# Nanobody design against CRISPR type III-B/RAMP module-associated protein Cmr5

Target, Cmr5 from Pseudomonadota: MSNQTIAQQRAKHALQVVCGAKEYKEKSFCEYKRDEQKKLNSYIANLGPMILMNGLGQAAAFYRSNNNKEHKEVYEALADWLSQPGRPYAGSKDLMNAITSSSAAEYRLAQMEALAYLDWLKKFGKAFLIREEDSAPETAEAIEEGDK

Starting nanobody (numbered sequentially, not by an antibody scheme): QVQLQESGGGLVQAGGSLRLSCAASGHTGSRLSIGWFRQAPGKEREFVGAINWNDGTTSYADSVKDRFTISRDNAKNTVYLEMNNLKPEDTAVYYCAAVIIRSRKDGYEEALVYWGQGTQVTVSS

Predicted structure:
């Protein structure tokens, strides 16, 4: 049969990160403690806007260099996605090295791909993880998810 | 604690112009960027443009490039969005956003994105 679309592949990877035990790492995000899940969800939601406003390189560097494990976990999920076969940094072992050594065209493709991936990660974070209630303005449906 | 307040929204005919303001107040951390997002009814929030607070470098979504301009007034802690040649598809609630880096007591930093309440822009044909 035909291969999955890139959109399906993004969604599959993001779901494995959030709820797919053993598929991504030993522990998916929904297996973290309640307070840790709140941080993960917040940092997932913030990363896309930060990339758009500050660029992929600056956003990734901040998340990687932070000694807070939840920032590092989100960085590693993005890094793992961008290194998958057929992705802008396929085969790379280190996202920051890939960002700093790649061409401008590769960088722009990686930034677009990161944003598309993070949109799925954010949707699954809202669906399955504990949220902070003081996030950006959202619909009434999002308010219901914030109570979980 | 940072607060963002948008103003300048309203009703305008297609082809017209508006200027939105985003006033930032509060303290803590360093500001990396401030910018604009918008959300039309039934659609997801989308990026409009941003300005790097330190060097003034701007970026824009393709859909508004050449029609919208972002500028800042450091003395007033305010960022502006000048919107020209407005189209009905520009109708949305416009949100100001800021990226703030804040140091915590335990020595780590966290990246925070603060959002304003939004201001309605309606472009009639």
């Amino acid at each position: 049969m035909s291969n999955q679309t890139i959109a399906q592949q993004r969604a599959k990877h993001a779901l494995q990160v959030v709820c797919g035990a053993k598929e991504y790492k030993e522990k998916s995000f929904c297996e973290y403690k309640r307070d840790e899940q709140k941080k993960l969800n917040s940092y997932i939601a913030n990363l896309g806007p930060m990339i758009l406003m500050n660029g992929l390189g600056q956003a990734a560097a901040f998340y990687r260099s932070n000694n807070n494990k939840e920032h590092k976990e989100v960085y590693e999920a993005l890094a793992d996605w961008l290194s998958q076969p057929g992705r802008p940094y396929a085969g790379s072992k280190d996202l920051m090295n890939a960002i700093t050594s790649s061409s401008a065209a590769e960088y722009r493709l990686a930034q677009m791909e990161a944003l598309a991936y993070l949109d799925w990660l954010k949707k699954f974070g809202k669906a399955f993880l504990i949220r902070e209630e003081d996030s950006a303005p959202e619909t009434a449906e999002a308010i219901e998810e914030g109570d979980k | 604690q940072v607060q963002l307040q948008e103003s300048g929204g309203g009703l305008v005919q297609a082809g017209g112009s508006l200027r939105l303001s985003c006033a930032a107040s509060g303290h803590t951390g360093s500001r990396l960027s401030i910018g604009w997002f918008r959300q039309a009814p039934g659609k997801e929030r989308e990026f409009v443009g941003a300005i790097n607070w330190n060097d003034g470098t701007t970026s824009y979504a393709d859909s508004v490039k050449d029609r919208f301009t972002i500028s800042r007034d450091n003395a007033k802690n305010t960022v502006y969005l000048e919107m020209n040649n407005l189209k009905p598809e520009d109708t949305a609630v416009y949100y100001c956003a800021a990226v703030i880096i804040r140091s915590r007591k335990d020595g780590y930093e966290e990246a925070l994105v603060y959002w304003g309440q939004g201001t309605q822009v309606t472009v009639s044909s």

All structures and binding outcomes here are computed predictions rather than measurements.

## 1. Position 110

The first mutant changes the binder's CDR3 glutamate 110 to aspartate. Glu110 grazes the target's Tyr43, Phe62, Asn66 and His71. The mutant ranks far worse than the starting design, which remains the baseline. No reliable pose emerges, and such light contacts do not explain why a shorter acid costs so much.

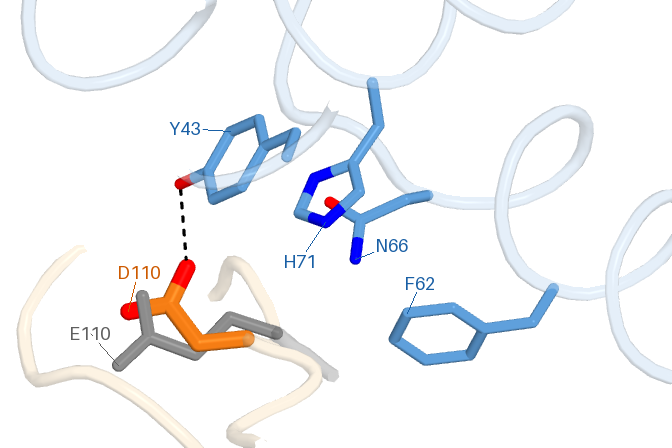
Glutamate 110 to aspartate near target Tyr43, Phe62, Asn66 and His71, with the old side chain gray, the new one orange and target residues blue. In every panel, a dashed line is a polar contact in that particular model; the text goes by what most predictions agree on, which may be fewer bonds.

## 2. Positions 110 and 112

Glutamate 110 to aspartate returns, paired with leucine 112 to alanine. Leu112, also in CDR3, only brushes the target's Asn46. The pair ranks better and becomes the baseline. The pose shifts, with Asp110 lightly touching target Tyr43, Phe62 and His71, and Ala112 still brushing Asn46. Ala112 is the only difference from mutant 1, so trimming the leucine may let the loop settle around Asp110.

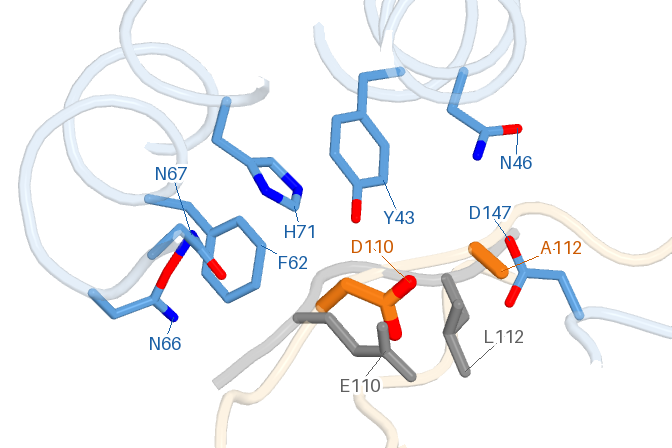
Glutamate 110 to aspartate and leucine 112 to alanine near target Tyr43, Asn46, Phe62 and His71.

## 3. Position 111

The edit is alanine 111 to proline, at a CDR3 residue resting against the target's Met50 and Phe62. The modelled interaction gets stronger, and the edit is kept. Pro111 also reaches target Tyr63 and His71. As the pose adjusts, binder Leu32 meets Phe62, while binder Tyr108 loses a hydrogen bond to target Tyr43. Proline's compact ring probably suits this aromatic patch and may stiffen the loop.

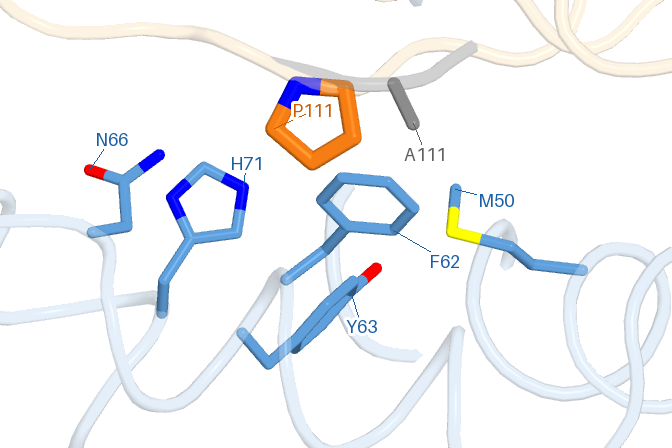
Alanine 111 to proline among target Met50, Phe62, Tyr63 and His71.

## 4. Positions 98, 102 and 105

CDR3 takes alanine 98 to phenylalanine, arginine 102 to tyrosine and lysine 105 to glutamate. Arg102 lies against target Ile143, while Ala98 and Lys105 skim target Met53 and Asp147, respectively. The calculation disfavors this mutant, so the baseline stands. None of the new residues holds a contact. Binder Tyr108 gains target Ser65, but binder Val99 and Val113 leave target Met50 and Pro49, a loss of nonpolar packing that may explain the decline.

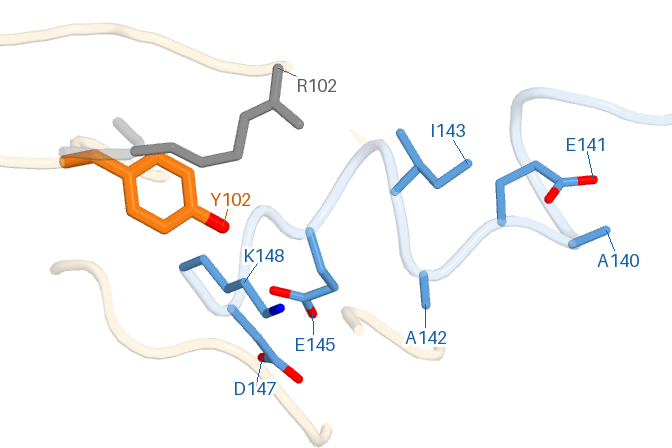
Arginine 102 to tyrosine beside target Ile143 and Asp147.

## 5. Position 33

In CDR1, the edit is serine 33 to histidine. Ser33 hydrogen-bonds to the target's Asn54. This is predicted to destabilize the complex severely and is dropped. The binder can no longer be placed reliably, perhaps because an imidazole ring is too bulky where a small hydroxyl fits.

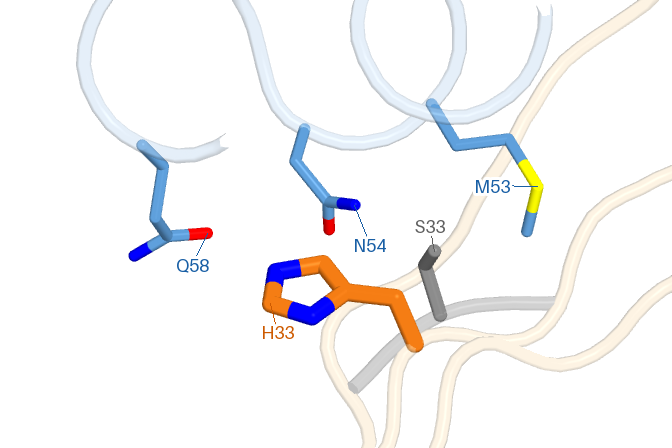
Serine 33 to histidine beside target Met53, Asn54 and Gln58.

## 6. Positions 59 and 103

This mutant combines serine 59 to tyrosine in CDR2 with serine 103 to proline in CDR3. Ser59 grazes target Leu52, and Ser103 has no stable partner. The modelled interaction gets much weaker, and neither edit is retained. Tyr59 brushes target Leu52 and Met53, and Pro103 brushes target Asp147. Binder Asp110 gains a hydrogen bond to target Asn66, while binder Val113 loses target Pro49. These modest changes do not account for so large a drop.

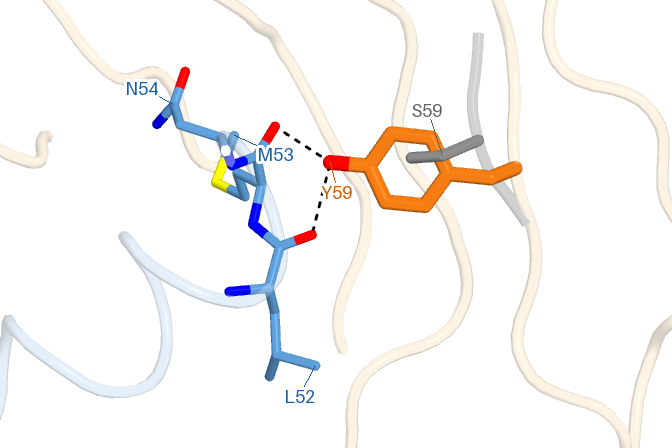
Serine 59 to tyrosine near target Leu52, Met53 and Asn54.

## 7. Positions 102, 104 and 108

The CDR3 edits are arginine 102 to tyrosine, arginine 104 to aspartate and tyrosine 108 to aspartate. The old residues respectively contact target Ile143, form a salt bridge with Asp147 and lean on Asn66. The ranking is essentially unchanged, as is the baseline. Tyr102 and Asp104 lack steady contacts, while Asp108 touches and hydrogen-bonds to target Asn67. Either the lost contacts matter little or the new bond offsets them.

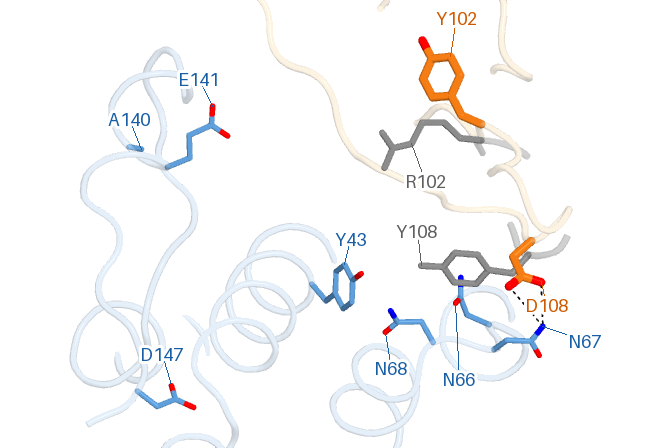
Tyrosine 108 to aspartate and arginine 102 to tyrosine near target Asn66, Asn67 and Asp147.

## 8. Positions 35 and 114

Here glycine 35 to aspartate in CDR1 accompanies tyrosine 114 to aspartate in CDR3. Gly35 just reaches target Met53, and Tyr114 sits against target Ala140. The mutant is strongly disfavored by the calculation and is set aside. It yields no dependable pose. Burying a charge beside Met53 could be responsible, as could losing the tyrosine ring.

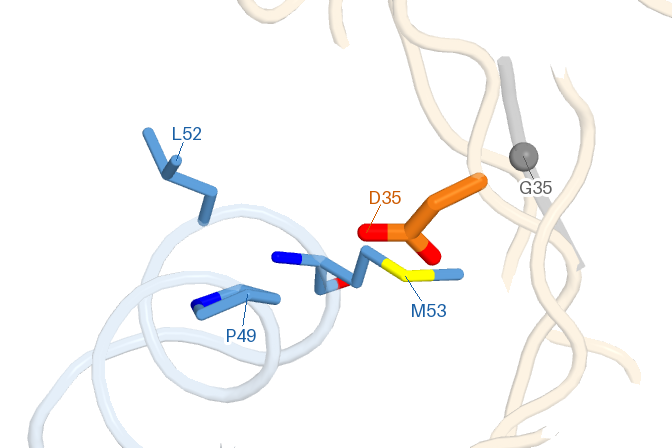
Glycine 35 to aspartate, laid onto the baseline pose near target Pro49, Leu52 and Met53.

## 9. Positions 29, 35 and 110

Glycine 29 to isoleucine and glycine 35 to lysine in CDR1 join aspartate 110 to threonine. Gly29 has no steady partner, Gly35 skims target Met53, and Asp110 skims target Asn66, His71 and Ile143. The result ranks far worse, leaving the baseline in place. The binder docks differently, with Lys35 on target Leu15 and Cys19, Thr110 grazing target Trp120, and Ile29 still free. The original site may have no room for lysine, though no edit is isolated.

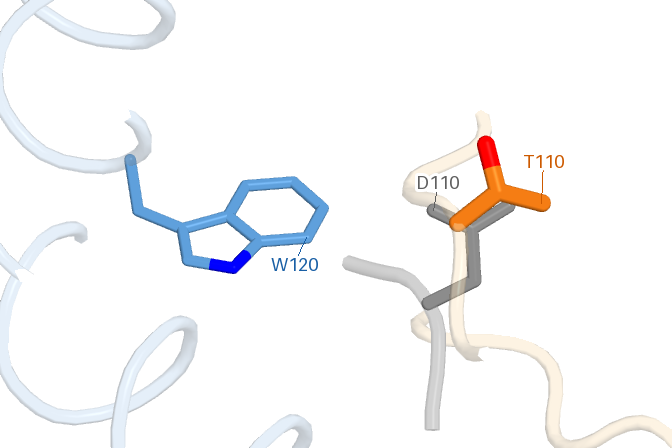
Aspartate 110 to threonine near target Trp120, with the old binder laid onto the new pose.

## 10. Positions 110 and 111

The edits are aspartate 110 to alanine and proline 111 to tryptophan. Asp110 makes only glancing contacts, whereas Pro111 nestles among target Met50, Phe62, Tyr63 and His71. A large destabilization is predicted, and both edits are discarded. No credible pose is found. Tryptophan plausibly overfills the patch, although removing the acid may contribute.

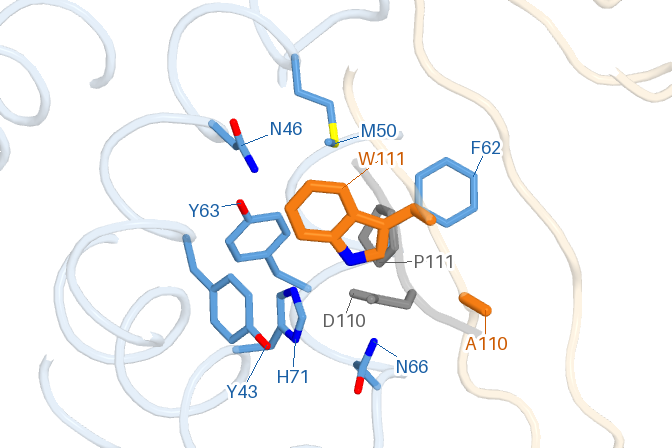
Proline 111 to tryptophan and aspartate 110 to alanine, laid onto the baseline pose near target Met50, Phe62, Tyr63 and His71.

## 11. Position 59

This mutant carries serine 59 to threonine, where the binder brushes target Leu52. The calculation shows no real preference, so serine stays. The pose shifts and Thr59 makes no lasting contact, suggesting that the touch on Leu52 contributes little.

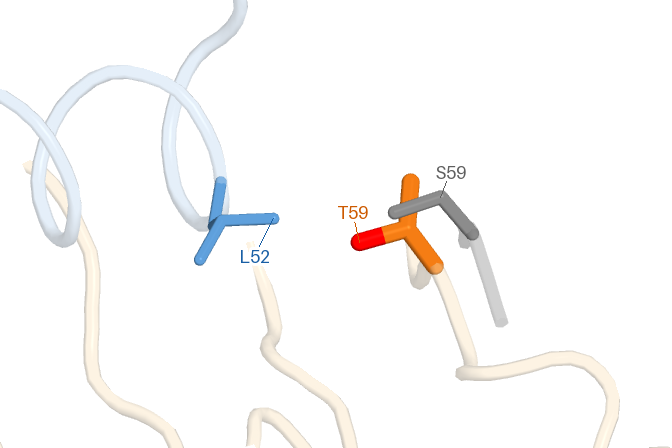
Serine 59 to threonine near target Leu52.

## 12. Positions 29, 34 and 102

CDR1 takes glycine 29 to isoleucine and isoleucine 34 to threonine, and CDR3 takes arginine 102 to glycine. Gly29 is free, Ile34 grazes target Met53, and Arg102 contacts target Ile143. The modelled interaction weakens sharply, and the baseline holds. Ile29 stays free, Thr34 still grazes Met53, and Gly102 brushes target Phe62. Binder Ser33 gains a hydrogen bond to the Met53 backbone, but binder Leu32 loses Phe62. Thr34 may unsettle the nanobody's core, or Gly102 may loosen CDR3.

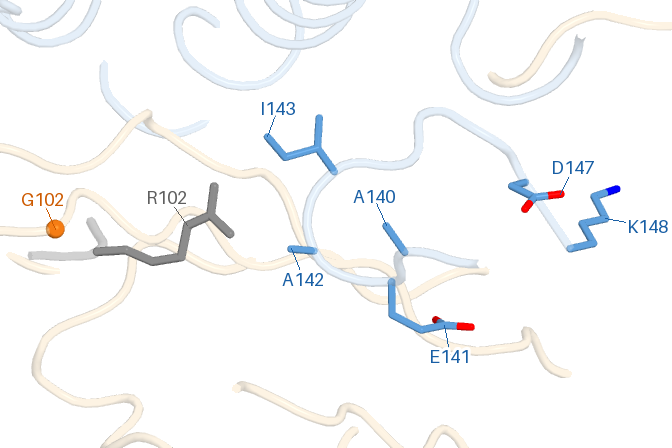
Arginine 102 to glycine near target Ile143 and Asp147.

## 13. Positions 102, 103 and 111

This mutant has arginine 102 to tyrosine, serine 103 to glutamate and proline 111 to serine. Arg102 meets target Ile143, Ser103 is unengaged, and Pro111 occupies the aromatic patch. It ranks worse and is not kept. Tyr102 and Glu103 find no partner. Ser111 retains target Phe62 and hydrogen-bonds to His71, but gives up Met50 and Tyr63. Binder Asp110 gains a hydrogen bond to target Tyr43, while binder Leu32 and Trp115 lose target Phe62 and Pro49. The added bonds apparently cannot replace the lost packing.

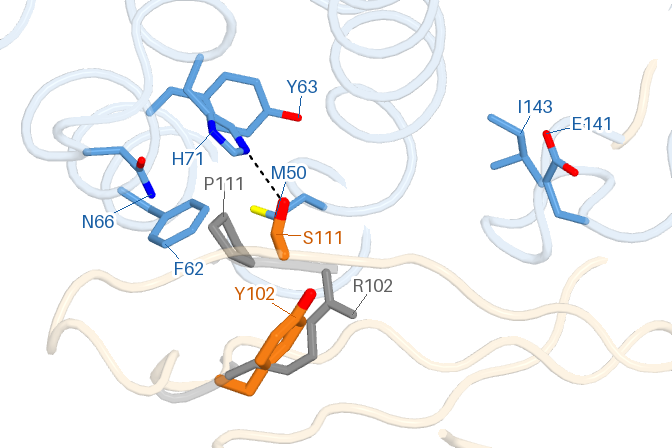
Proline 111 to serine and arginine 102 to tyrosine near target Phe62, His71 and Ile143.

## 14. Positions 32, 52 and 102

The edits are leucine 32 to isoleucine in CDR1, asparagine 52 to glutamine in CDR2 and arginine 102 to isoleucine in CDR3. Leu32 touches target Phe62, Asn52 has no stable contact, and Arg102 touches target Ile143. Together they are predicted to stabilize the complex, and all are carried forward. In a shifted pose, Ile32 keeps Phe62, Ile102 is free, and Gln52 hydrogen-bonds to target Asn54 and the Met53 backbone. Glutamine's longer reach is a plausible reason, but it is not tested alone.

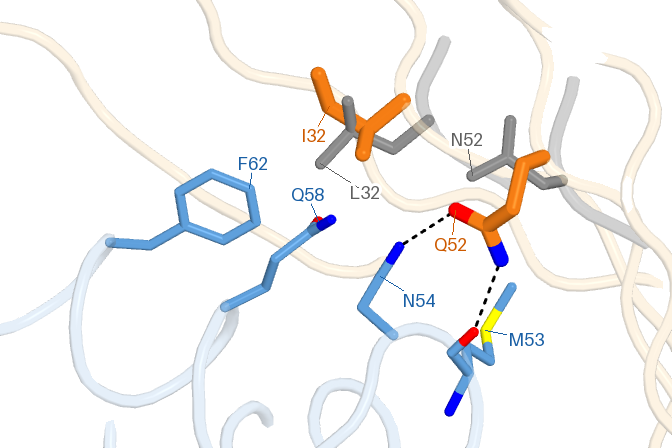
Leucine 32 to isoleucine and asparagine 52 to glutamine beside target Met53, Asn54 and Phe62.

## 15. Position 111

The edit is proline 111 to tyrosine. In the current baseline, Pro111 lies against target Phe62, Tyr63 and His71. The calculation heavily disfavors the change, so proline remains. The mutant has no reliable pose, suggesting that a large ring does not fit or that the loop needs proline's constraint.

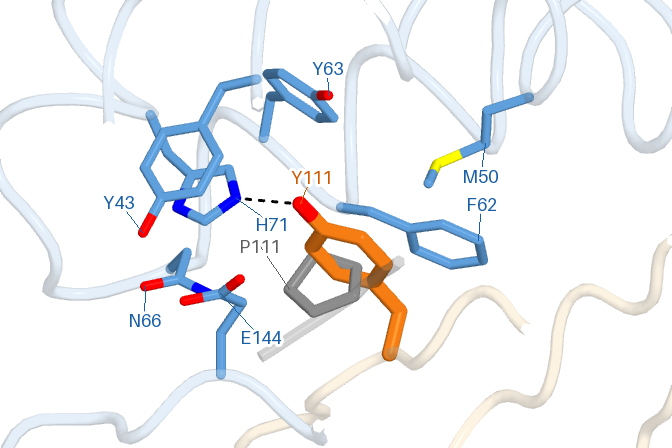
Proline 111 to tyrosine among target Met50, Phe62, Tyr63 and His71.

## 16. Positions 110 and 111

Proline 111 to tyrosine now comes with aspartate 110 to histidine. Asp110 skims target Tyr43, Asn66 and His71, next to Pro111 in its aromatic patch. The pair ranks far worse and is dropped. Tyr111 keeps only Phe62, and His110 only brushes Asn66. Binder Gln52 loses its hydrogen bond to target Asn54, and binder Ile101 and Val113 leave target Phe62 and Met50. The added bulk probably pushes the binder out of register.

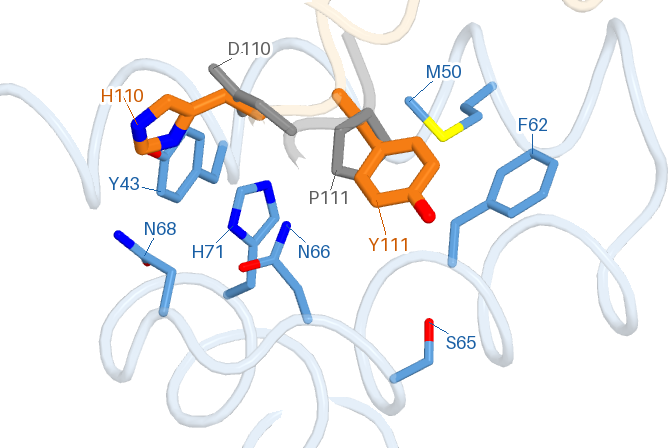
Proline 111 to tyrosine and aspartate 110 to histidine near target Phe62, Asn66 and His71.

## 17. Position 108

The edit is tyrosine 108 to histidine, at a CDR3 residue leaning on target Asn67. The modelled interaction is about as strong as before, and the baseline keeps tyrosine. His108 holds the same contact, and binder Asp110 gains a hydrogen bond to target Asn66 as the pose shifts. This polar target loop seems to accept either ring.

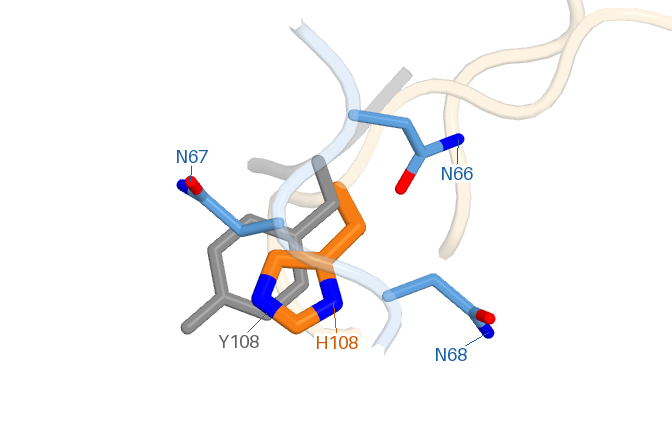
Tyrosine 108 to histidine beside target Asn66, Asn67 and Asn68.

## The resulting design

Mutant 14 is the best overall, ranking far better than the start with a confidently predicted interface. It carries Ile32, Gln52, Ile102, Asp110, Pro111 and Ala112.

Final sequence: QVQLQESGGGLVQAGGSLRLSCAASGHTGSRISIGWFRQAPGKEREFVGAIQWNDGTTSYADSVKDRFTISRDNAKNTVYLEMNNLKPEDTAVYYCAAVIIISRKDGYEDPAVYWGQGTQVTVSS

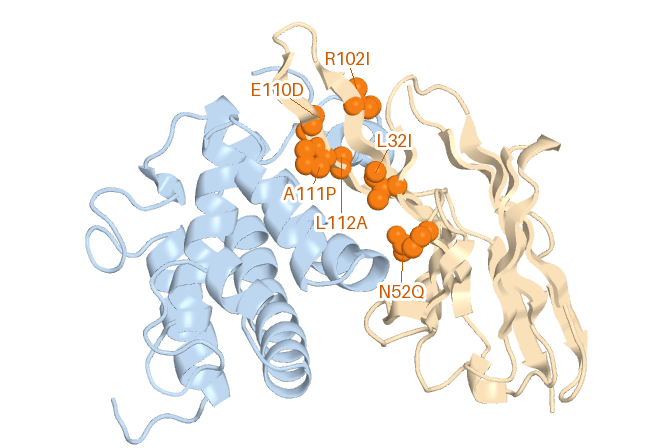
The whole final complex, with the target pale blue, the binder pale orange and side chains that differ from the start as orange spheres.

## What Cmr5 wants from a binder

The predictions favor nonpolar cover over the target's helical Pro49, Met50, Leu52 and Met53, supplied by binder Phe37, Phe47, Ala50, Ala97, Val99, Val113 and Trp115. Binder Ile32 and Ile101 lie against target Phe62, and proline is the best residue tried at 111 for the patch of Phe62, Tyr63 and His71. With Asp110, the calculation prefers alanine to leucine at 112.

Target Asn54 is best served by a small hydrogen-bonding residue at 33, and the top design adds a longer amide at 52. The backbone of binder Glu109 bonds to target Asn66. Position 108 appears tolerant, and arginine at 102 is dispensable.

The predictions argue against histidine at 33, large aromatics at 111 and trading nonpolar packing for extra hydrogen bonds. Charged residues at 35 also look risky, though they appear only alongside other edits.